# Designing a nanobody against DNA polymerase III subunit psi

Target, DNA polymerase III subunit psi from Enterobacteriaceae: MQGEIAIAIPAHVRLVMVANDLPALTDPLVSDVLRALTVSPDQVLQLTPEKIAMLPQGSRCNSWRLGTDEPLSLEGAQVASPALTELRANPTARAALWQQICTYEHDFFPRND

Starting nanobody, numbered sequentially along the chain: EVQLVESGGRLVRTGGSLRLSCAASGFTSGIIFIGWFRQAPGKEREVVAAIFGISGFITHASFVKGRFTISRDNAKNTVYLQMNSLKPEDTAVYYCAARAPRGGNPNSGKLYWGQGTQVTVSS

This is the structural model for those sequences.
Amino acid sequence: MQGEIAIAIPAHVRLVMVANDLPALTDPLVSDVLRALTVSPDQVLQLTPEKIAMLPQGSRCNSWRLGTDEPLSLEGAQVASPALTELRANPTARAALWQQICTYEHDFFPRND
Amino acid sequence: EVQLVESGGRLVRTGGSLRLSCAASGFTSGIIFIGWFRQAPGKEREVVAAIFGISGFITHASFVKGRFTISRDNAKNTVYLQMNSLKPEDTAVYYCAARAPRGGNPNSGKLYWGQGTQVTVSS
């Protein structure tokens, strides 16, 4: 076992972002989505699909998966879109993402302060 | 007080055009995105089009198919929906919606809705 370490979601994280090609959080479109989810970039944990399998079973955090087919085994609210390159090029893909986000009247995160 | 006020909805014939307006006021913490949803009788509310943040990215539903154009006048804090080539299936109440921080609290967001404006397209 070469340096395998269990990964846990840090307490300050409000969003897990999953993609095969993880985008820069400063990307203008990514920034707009994070603002709409009321999440700052320092509250985001970016994982590849391989890394998400390393989370403990029953881990809980809201998530955004980009360009991956499988629903995440994470508890919490999940939104999904195509990969960032498709999202940039396709206004209807953006609309589908926004329709998911707009089902939340308030903050994307559950109320549990 | 936060308000979104839609106007411009009316009866038009198939193939006709309309321009909807949404005036936004009372958003002291800014607007994250603003745009249009619609709801036809017996159907769920669905996204039509939106303009996002400072980036200005435009979003629209697939059924728009180039017929509707969304635009924003930042000086008037107003968003427009130009609707062309209208079809009977476009008949719905059109709602303006904006996502913005709740009150003065930057850590929370809220989706605000207008009262709606009726668009009816006759054959």

All structures and outcomes here come from computation, and none was measured in an experiment.

## CDR3 and the target around C102

Problem: How does the edit L111N, in the binder's CDR3, compare with the starting sequence?

Solution: It comes out ahead in the prediction and becomes the parent sequence. Leucine rests against target C102 and shares a backbone hydrogen bond with target E105. Asparagine keeps both, packs against E105 and hydrogen-bonds to the C102 backbone, which suggests that an amide satisfies a polar group that leucine cannot. Binder R99 also gains contact with target I101, and binder W113 bonds to E105.

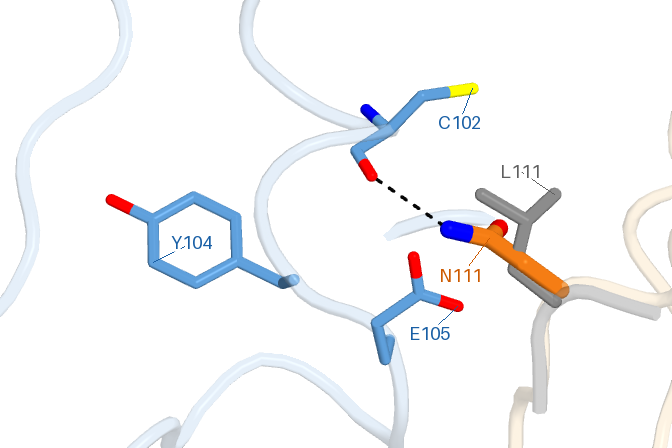
L111N, with the old side chain in gray, the new one in orange, and target C102, Y104 and E105 in blue. Here and below, any dashes link polar atoms that lie close in one sampled model; only those that persist from model to model count as bonds in the text.

Problem: What happens when the same side chain is shortened by N111A?

Solution: The design falls far behind in the prediction. Alanine only grazes target E105, giving up the hydrogen bonds to it and to target C102. Binder R99 and G109 also lose their bonds to the target backbone, so the asparagine probably helps seat much of CDR3.

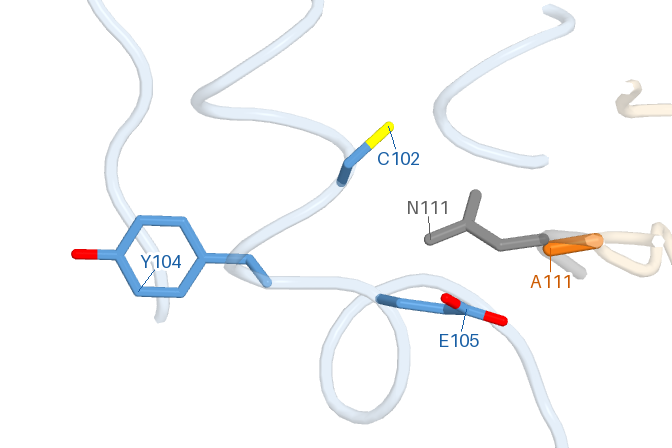
N111A beside target C102, Y104 and E105.

## CDR2 and CDR1 against the target's helices

Problem: How does I54D, which places a negative charge in CDR2, fare?

Solution: It comes out level with the parent sequence and is not kept. Isoleucine lies against target P28, D32 and R35. Aspartate forms a salt bridge with R35 but sits near the negative D32, so the attraction may be offset by repulsion and lost packing.

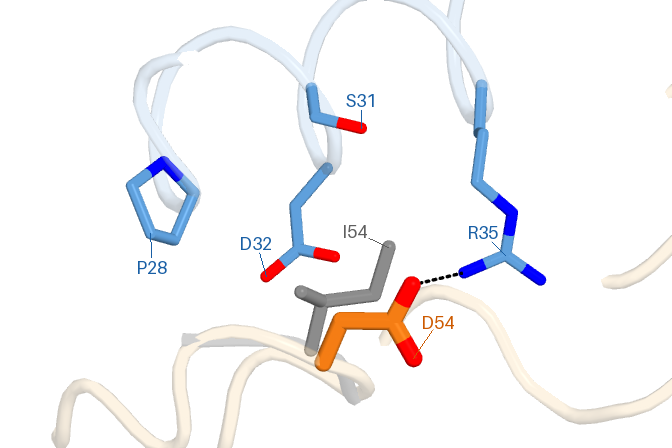
I54D with target P28, S31, D32 and R35.

Problem: What does G53W do at the neighboring CDR2 position?

Solution: The prediction is essentially unchanged, and glycine stays. Glycine just brushes target D32, while tryptophan finds no lasting partner. Binder I54 loses its contacts with target D32 and R35, at no evident cost.

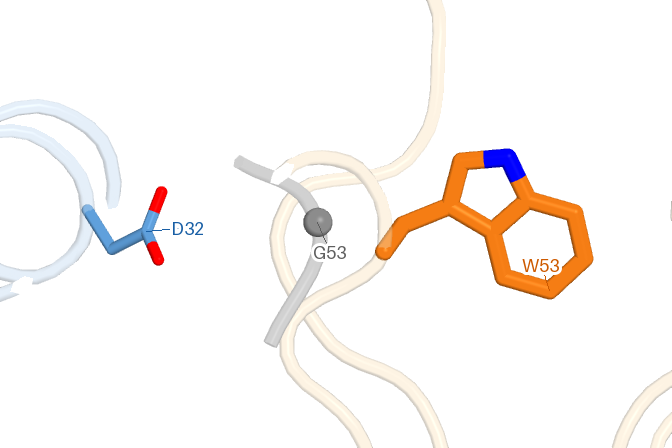
G53W near target D32.

Problem: What follows from F33A, which removes an aromatic ring from CDR1?

Solution: This design comes out ahead in the prediction, and the edit is carried forward. Phenylalanine touches target W98 and C102, whereas alanine touches only W98. Binder R99 now reaches W98 too. The ring may have been crowding this patch, though the contacts alone do not establish that.

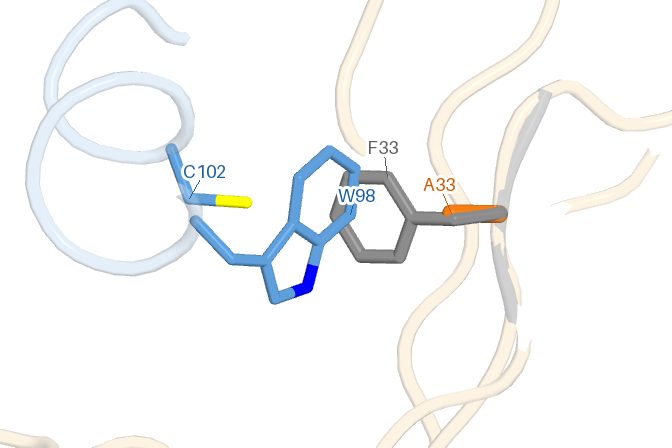
F33A with target W98 and C102.

## The CDR3 loop and the CDR2 backbone

Problem: With L111N and F33A in place, how does the CDR3 edit P101F compare?

Solution: It ties with the parent sequence and is set aside. Proline has no stable contact with the target. Phenylalanine leans on target R35, and binder S108 gains a hydrogen bond to target D107, yet these additions bring no predicted advantage.

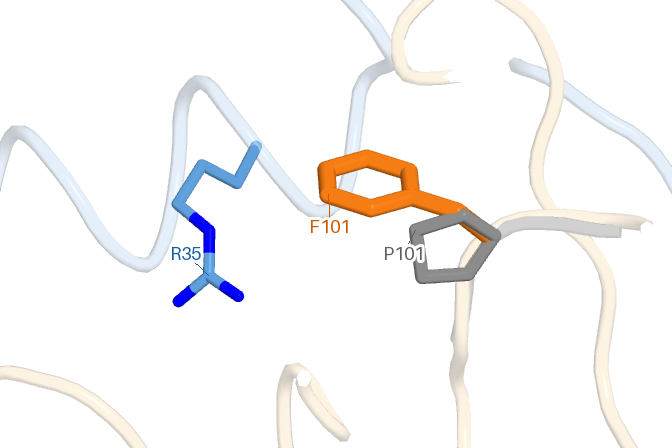
P101F beside target R35.

Problem: What comes of exchanging one positive CDR3 residue for another with K110R?

Solution: Neither sequence pulls ahead in the prediction, so lysine remains. Both long side chains lie against target H106, and arginine finds no additional partner.

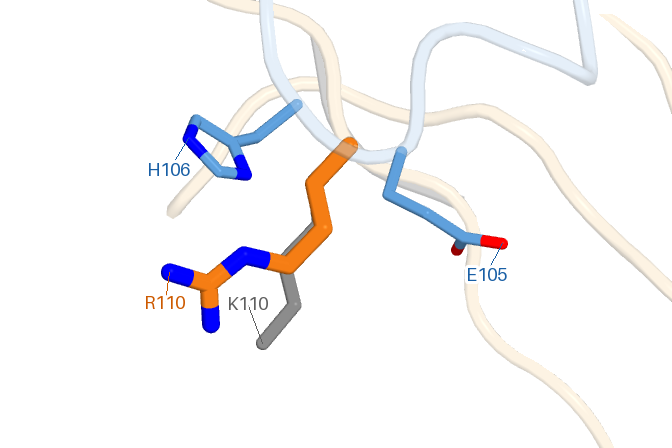
K110R with target E105 and H106.

Problem: How does G109R, one position earlier in CDR3, fare?

Solution: The design comes out about even and is not adopted. Glycine pairs its backbone with that of target D107. Arginine preserves this, adds another backbone bond to D107, touches target T38 and bonds to the backbone of target R35. The cost of ordering a long, flexible side chain may cancel those gains.

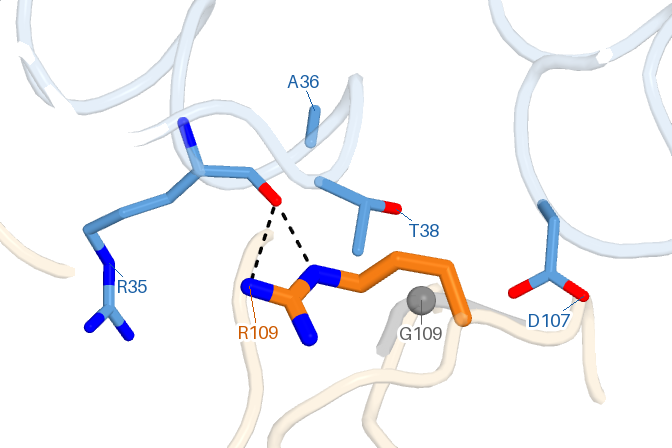
G109R among target R35, A36, T38 and D107.

Problem: What is the effect of I58M in CDR2?

Solution: The prediction holds steady, and isoleucine is retained. Either residue bonds to target R94 through its own backbone, which probably explains why the side chain matters little.

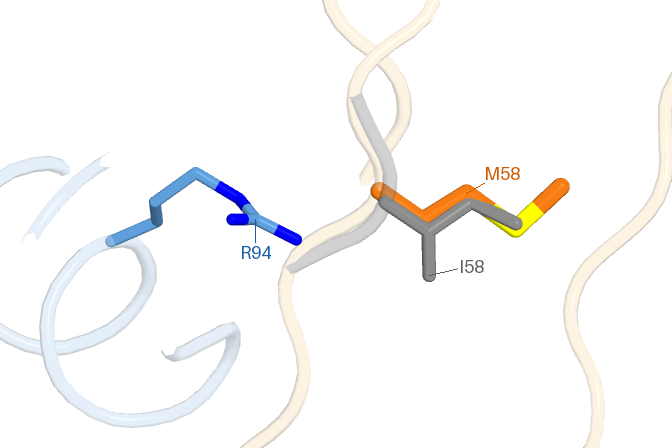
I58M near target R94.

Problem: What happens when N111E puts a longer, acidic side chain in CDR3?

Solution: The prediction places it far behind the parent sequence. Asparagine hydrogen-bonds to target C102 and E105, while glutamate only skims these and target W98. Binder R99 loses its bond to target Y104, and binder R102 its salt bridge with target D107. Glutamate's charged side chain cannot donate a hydrogen bond to a backbone carbonyl and may also be repelled by E105.

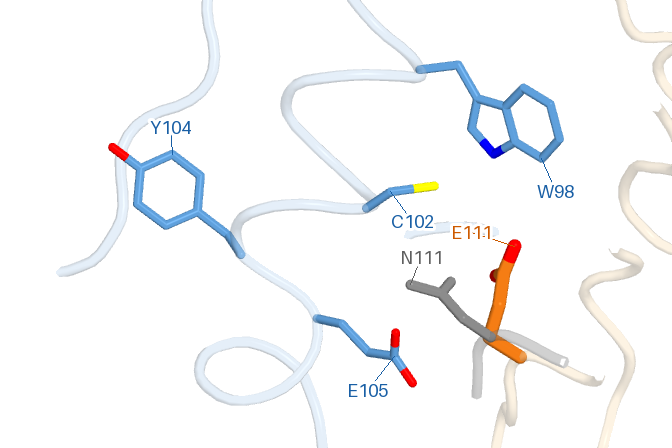
N111E with target W98, C102, Y104 and E105.

## CDR3 near target A36 and H106

Problem: How does G109A, which adds a methyl group to CDR3, compare?

Solution: It comes out ahead in the prediction and joins the parent sequence. Alanine keeps glycine's backbone pairing with target D107, adds another bond to it and nestles against target A36. Arginine made the extra D107 bond without benefit, so the likelier explanation is a compact fit against A36 with little side-chain motion to lose.

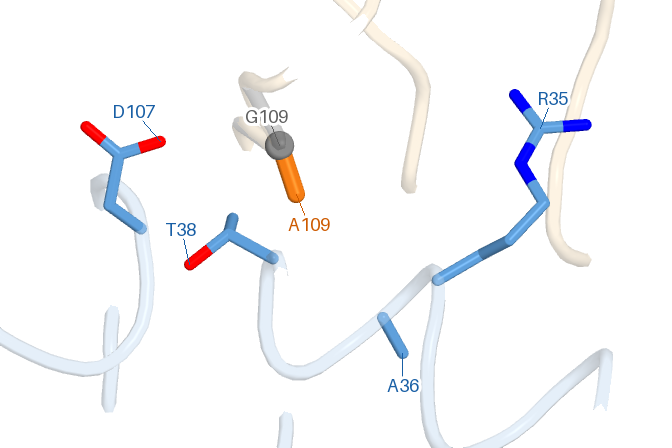
G109A among target R35, A36, T38 and D107.

Problem: What does the CDR3 edit R99Y do to this parent sequence?

Solution: The design lands far behind in the prediction. Arginine hydrogen-bonds to the target backbone at A36, Y104 and D107, and packs against target A36, W98 and I101. Tyrosine holds only A36 and W98, and binder A109 loses its bonds to D107. A single hydroxyl apparently cannot replace arginine's spread of hydrogen-bond donors.

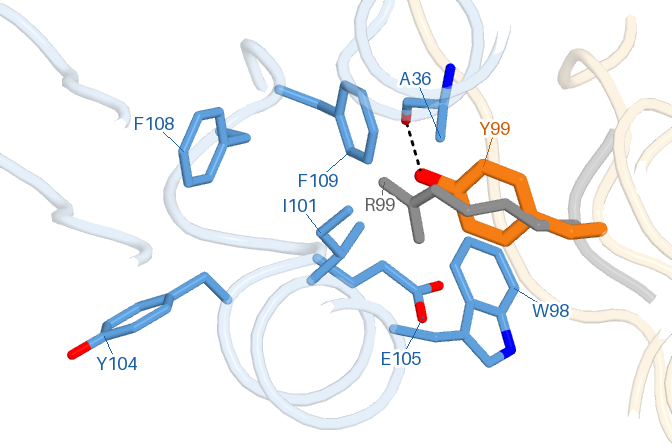
R99Y with target A36, W98, I101, Y104 and nearby residues.

Problem: What follows when K110Q removes a positive charge from CDR3?

Solution: The result is a tie, and the edit is dropped. Glutamine rests on target H106 as lysine does, suggesting that this contact does not depend on charge.

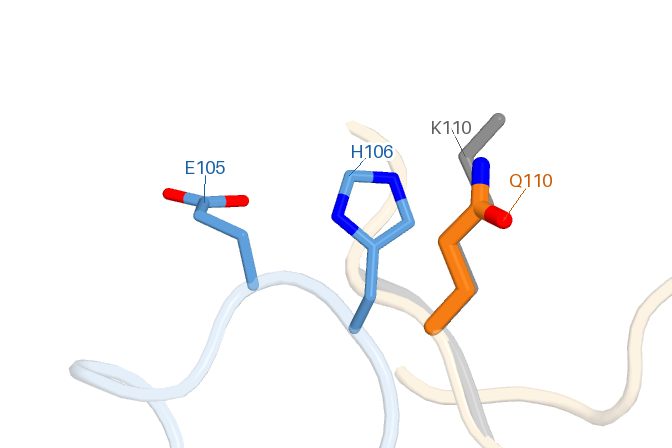
K110Q beside target E105 and H106.

Problem: How does R99W, with its large aromatic side chain in CDR3, fare?

Solution: It comes out far behind in the prediction, so arginine stays. Tryptophan contacts target A36, I101 and C102 and keeps the bond to A36, but lacks arginine's bonds to target Y104 and D107. Binder A109 again loses its bonds to D107. As with tyrosine, ring packing seems a poor substitute for the polar network.

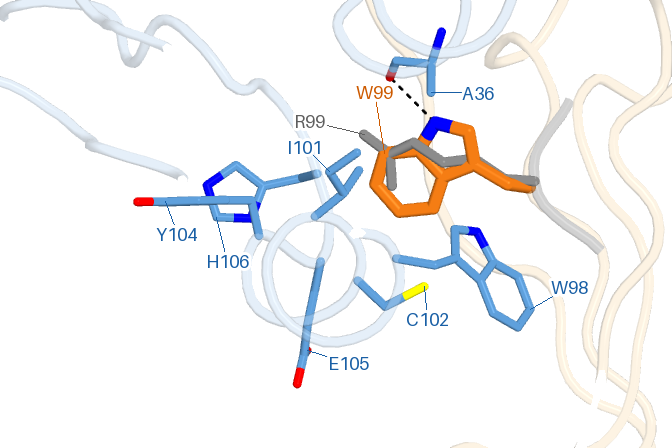
R99W with target A36, W98, I101, C102, Y104 and nearby residues.

## Side chains across CDR2 and CDR3

Problem: What does I58T, a smaller and more polar choice in CDR2, change?

Solution: The design runs level with the parent sequence and is not kept. The backbone bond to target R94 survives, as it did with methionine. Elsewhere, binder I54 gains contact with target S31 and R35, while binder V47 loses target W98.

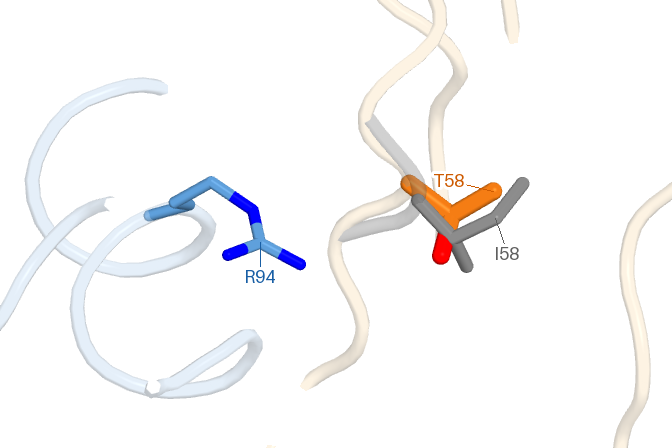
I58T near target R94.

Problem: What is the effect of making a CDR3 side chain hydrophobic with N107L?

Solution: There is no clear shift in the prediction, and asparagine remains. It scarcely reaches target T38, whereas leucine settles against target V39 and S40. The contacts do not explain why this added packing earns nothing.

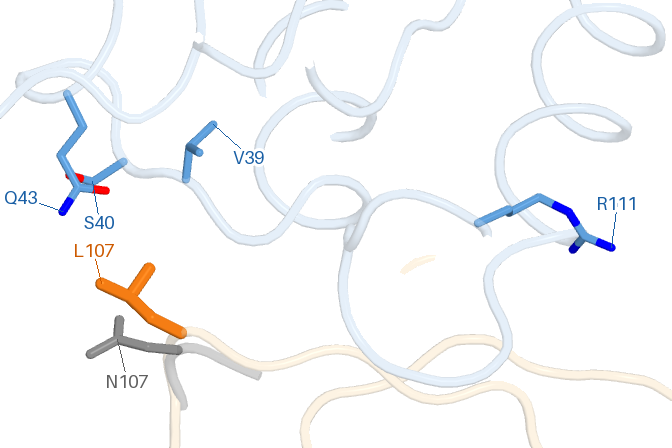
N107L with target V39, S40, Q43 and R111.

Problem: How does N111L, restoring the original CDR3 residue, fare alongside F33A and G109A?

Solution: The prediction puts it far behind, and asparagine is retained. Leucine still packs against target C102 and E105 and keeps the backbone pairing with E105, but cannot make the amide's hydrogen bonds. Binder R99 also loses target I101 and D107. This supports the inference that position 111 needs hydrogen bonding as well as shape.

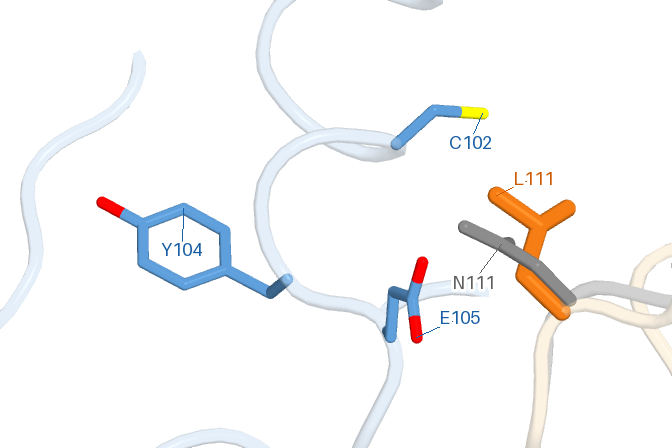
N111L beside target C102, Y104 and E105.

Problem: What happens when I54V trims a CDR2 side chain?

Solution: It comes out even in the prediction and is not carried forward. Valine keeps the backbone bond to target D32 but gives up isoleucine's packing against target P28 and D32, which therefore seems dispensable.

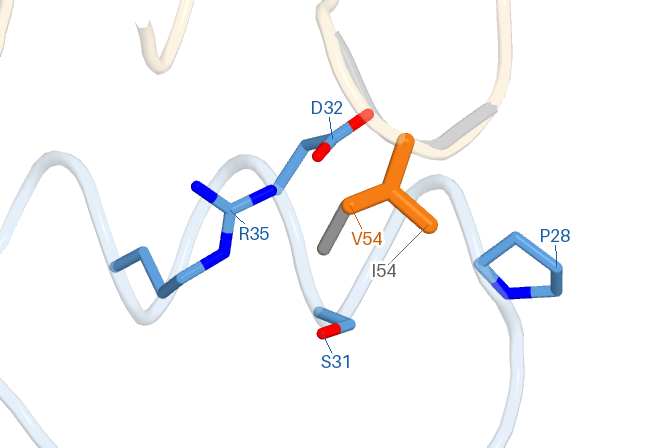
I54V with target P28, S31, D32 and R35.

Problem: How does F57W, which enlarges a CDR2 ring, compare?

Solution: The design is neither ahead nor behind, so phenylalanine stays. Both rings lie against target L29, R88 and R94, and the larger one reaches nothing new.

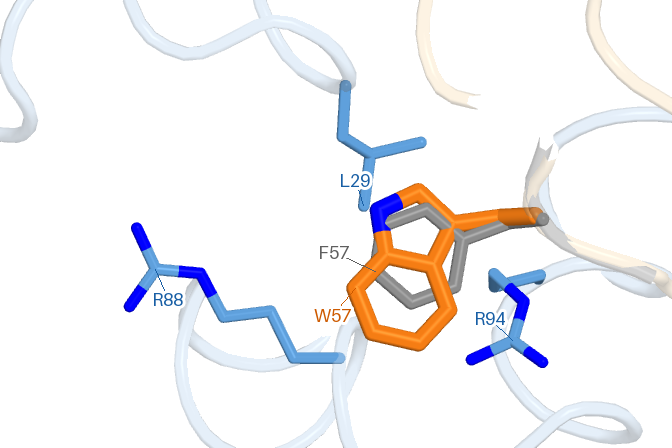
F57W among target L29, R88 and R94.

## The whole interface

The best design carries F33A, G109A and L111N. It comes out far ahead of the starting nanobody in the prediction, with a confidently modelled interface.

Its sequence: EVQLVESGGRLVRTGGSLRLSCAASGFTSGIIAIGWFRQAPGKEREVVAAIFGISGFITHASFVKGRFTISRDNAKNTVYLQMNSLKPEDTAVYYCAARAPRGGNPNSAKNYWGQGTQVTVSS

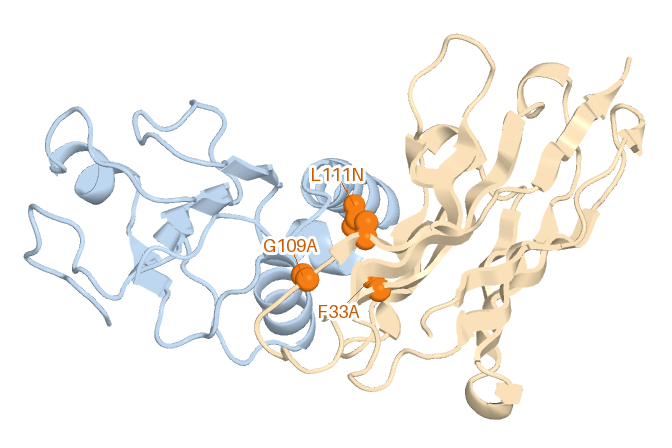
The final complex, with the target in pale blue, the binder in pale orange and the side chains that differ from the start as orange spheres.

The predictions favor a binder whose CDR3 hydrogen-bonds to the target backbone from C102 to D107. Binder R99 and N111 appear to carry this network: arginine links target A36, Y104 and D107, while asparagine's short, neutral amide engages target C102 and E105. Small side chains are favored nearby, with alanine at binder position 33 against target W98 and at binder position 109 against target A36.

CDR2 supplies aromatic packing through binder F52 and F57 and backbone bonds through I54 and I58. The edits tried in that loop leave the prediction about the same, as do those at binder positions 101, 107 and 110, even when they add contacts. The predictions argue for avoiding tyrosine or tryptophan at binder position 99, the original phenylalanine at 33, and alanine, leucine or glutamate at 111.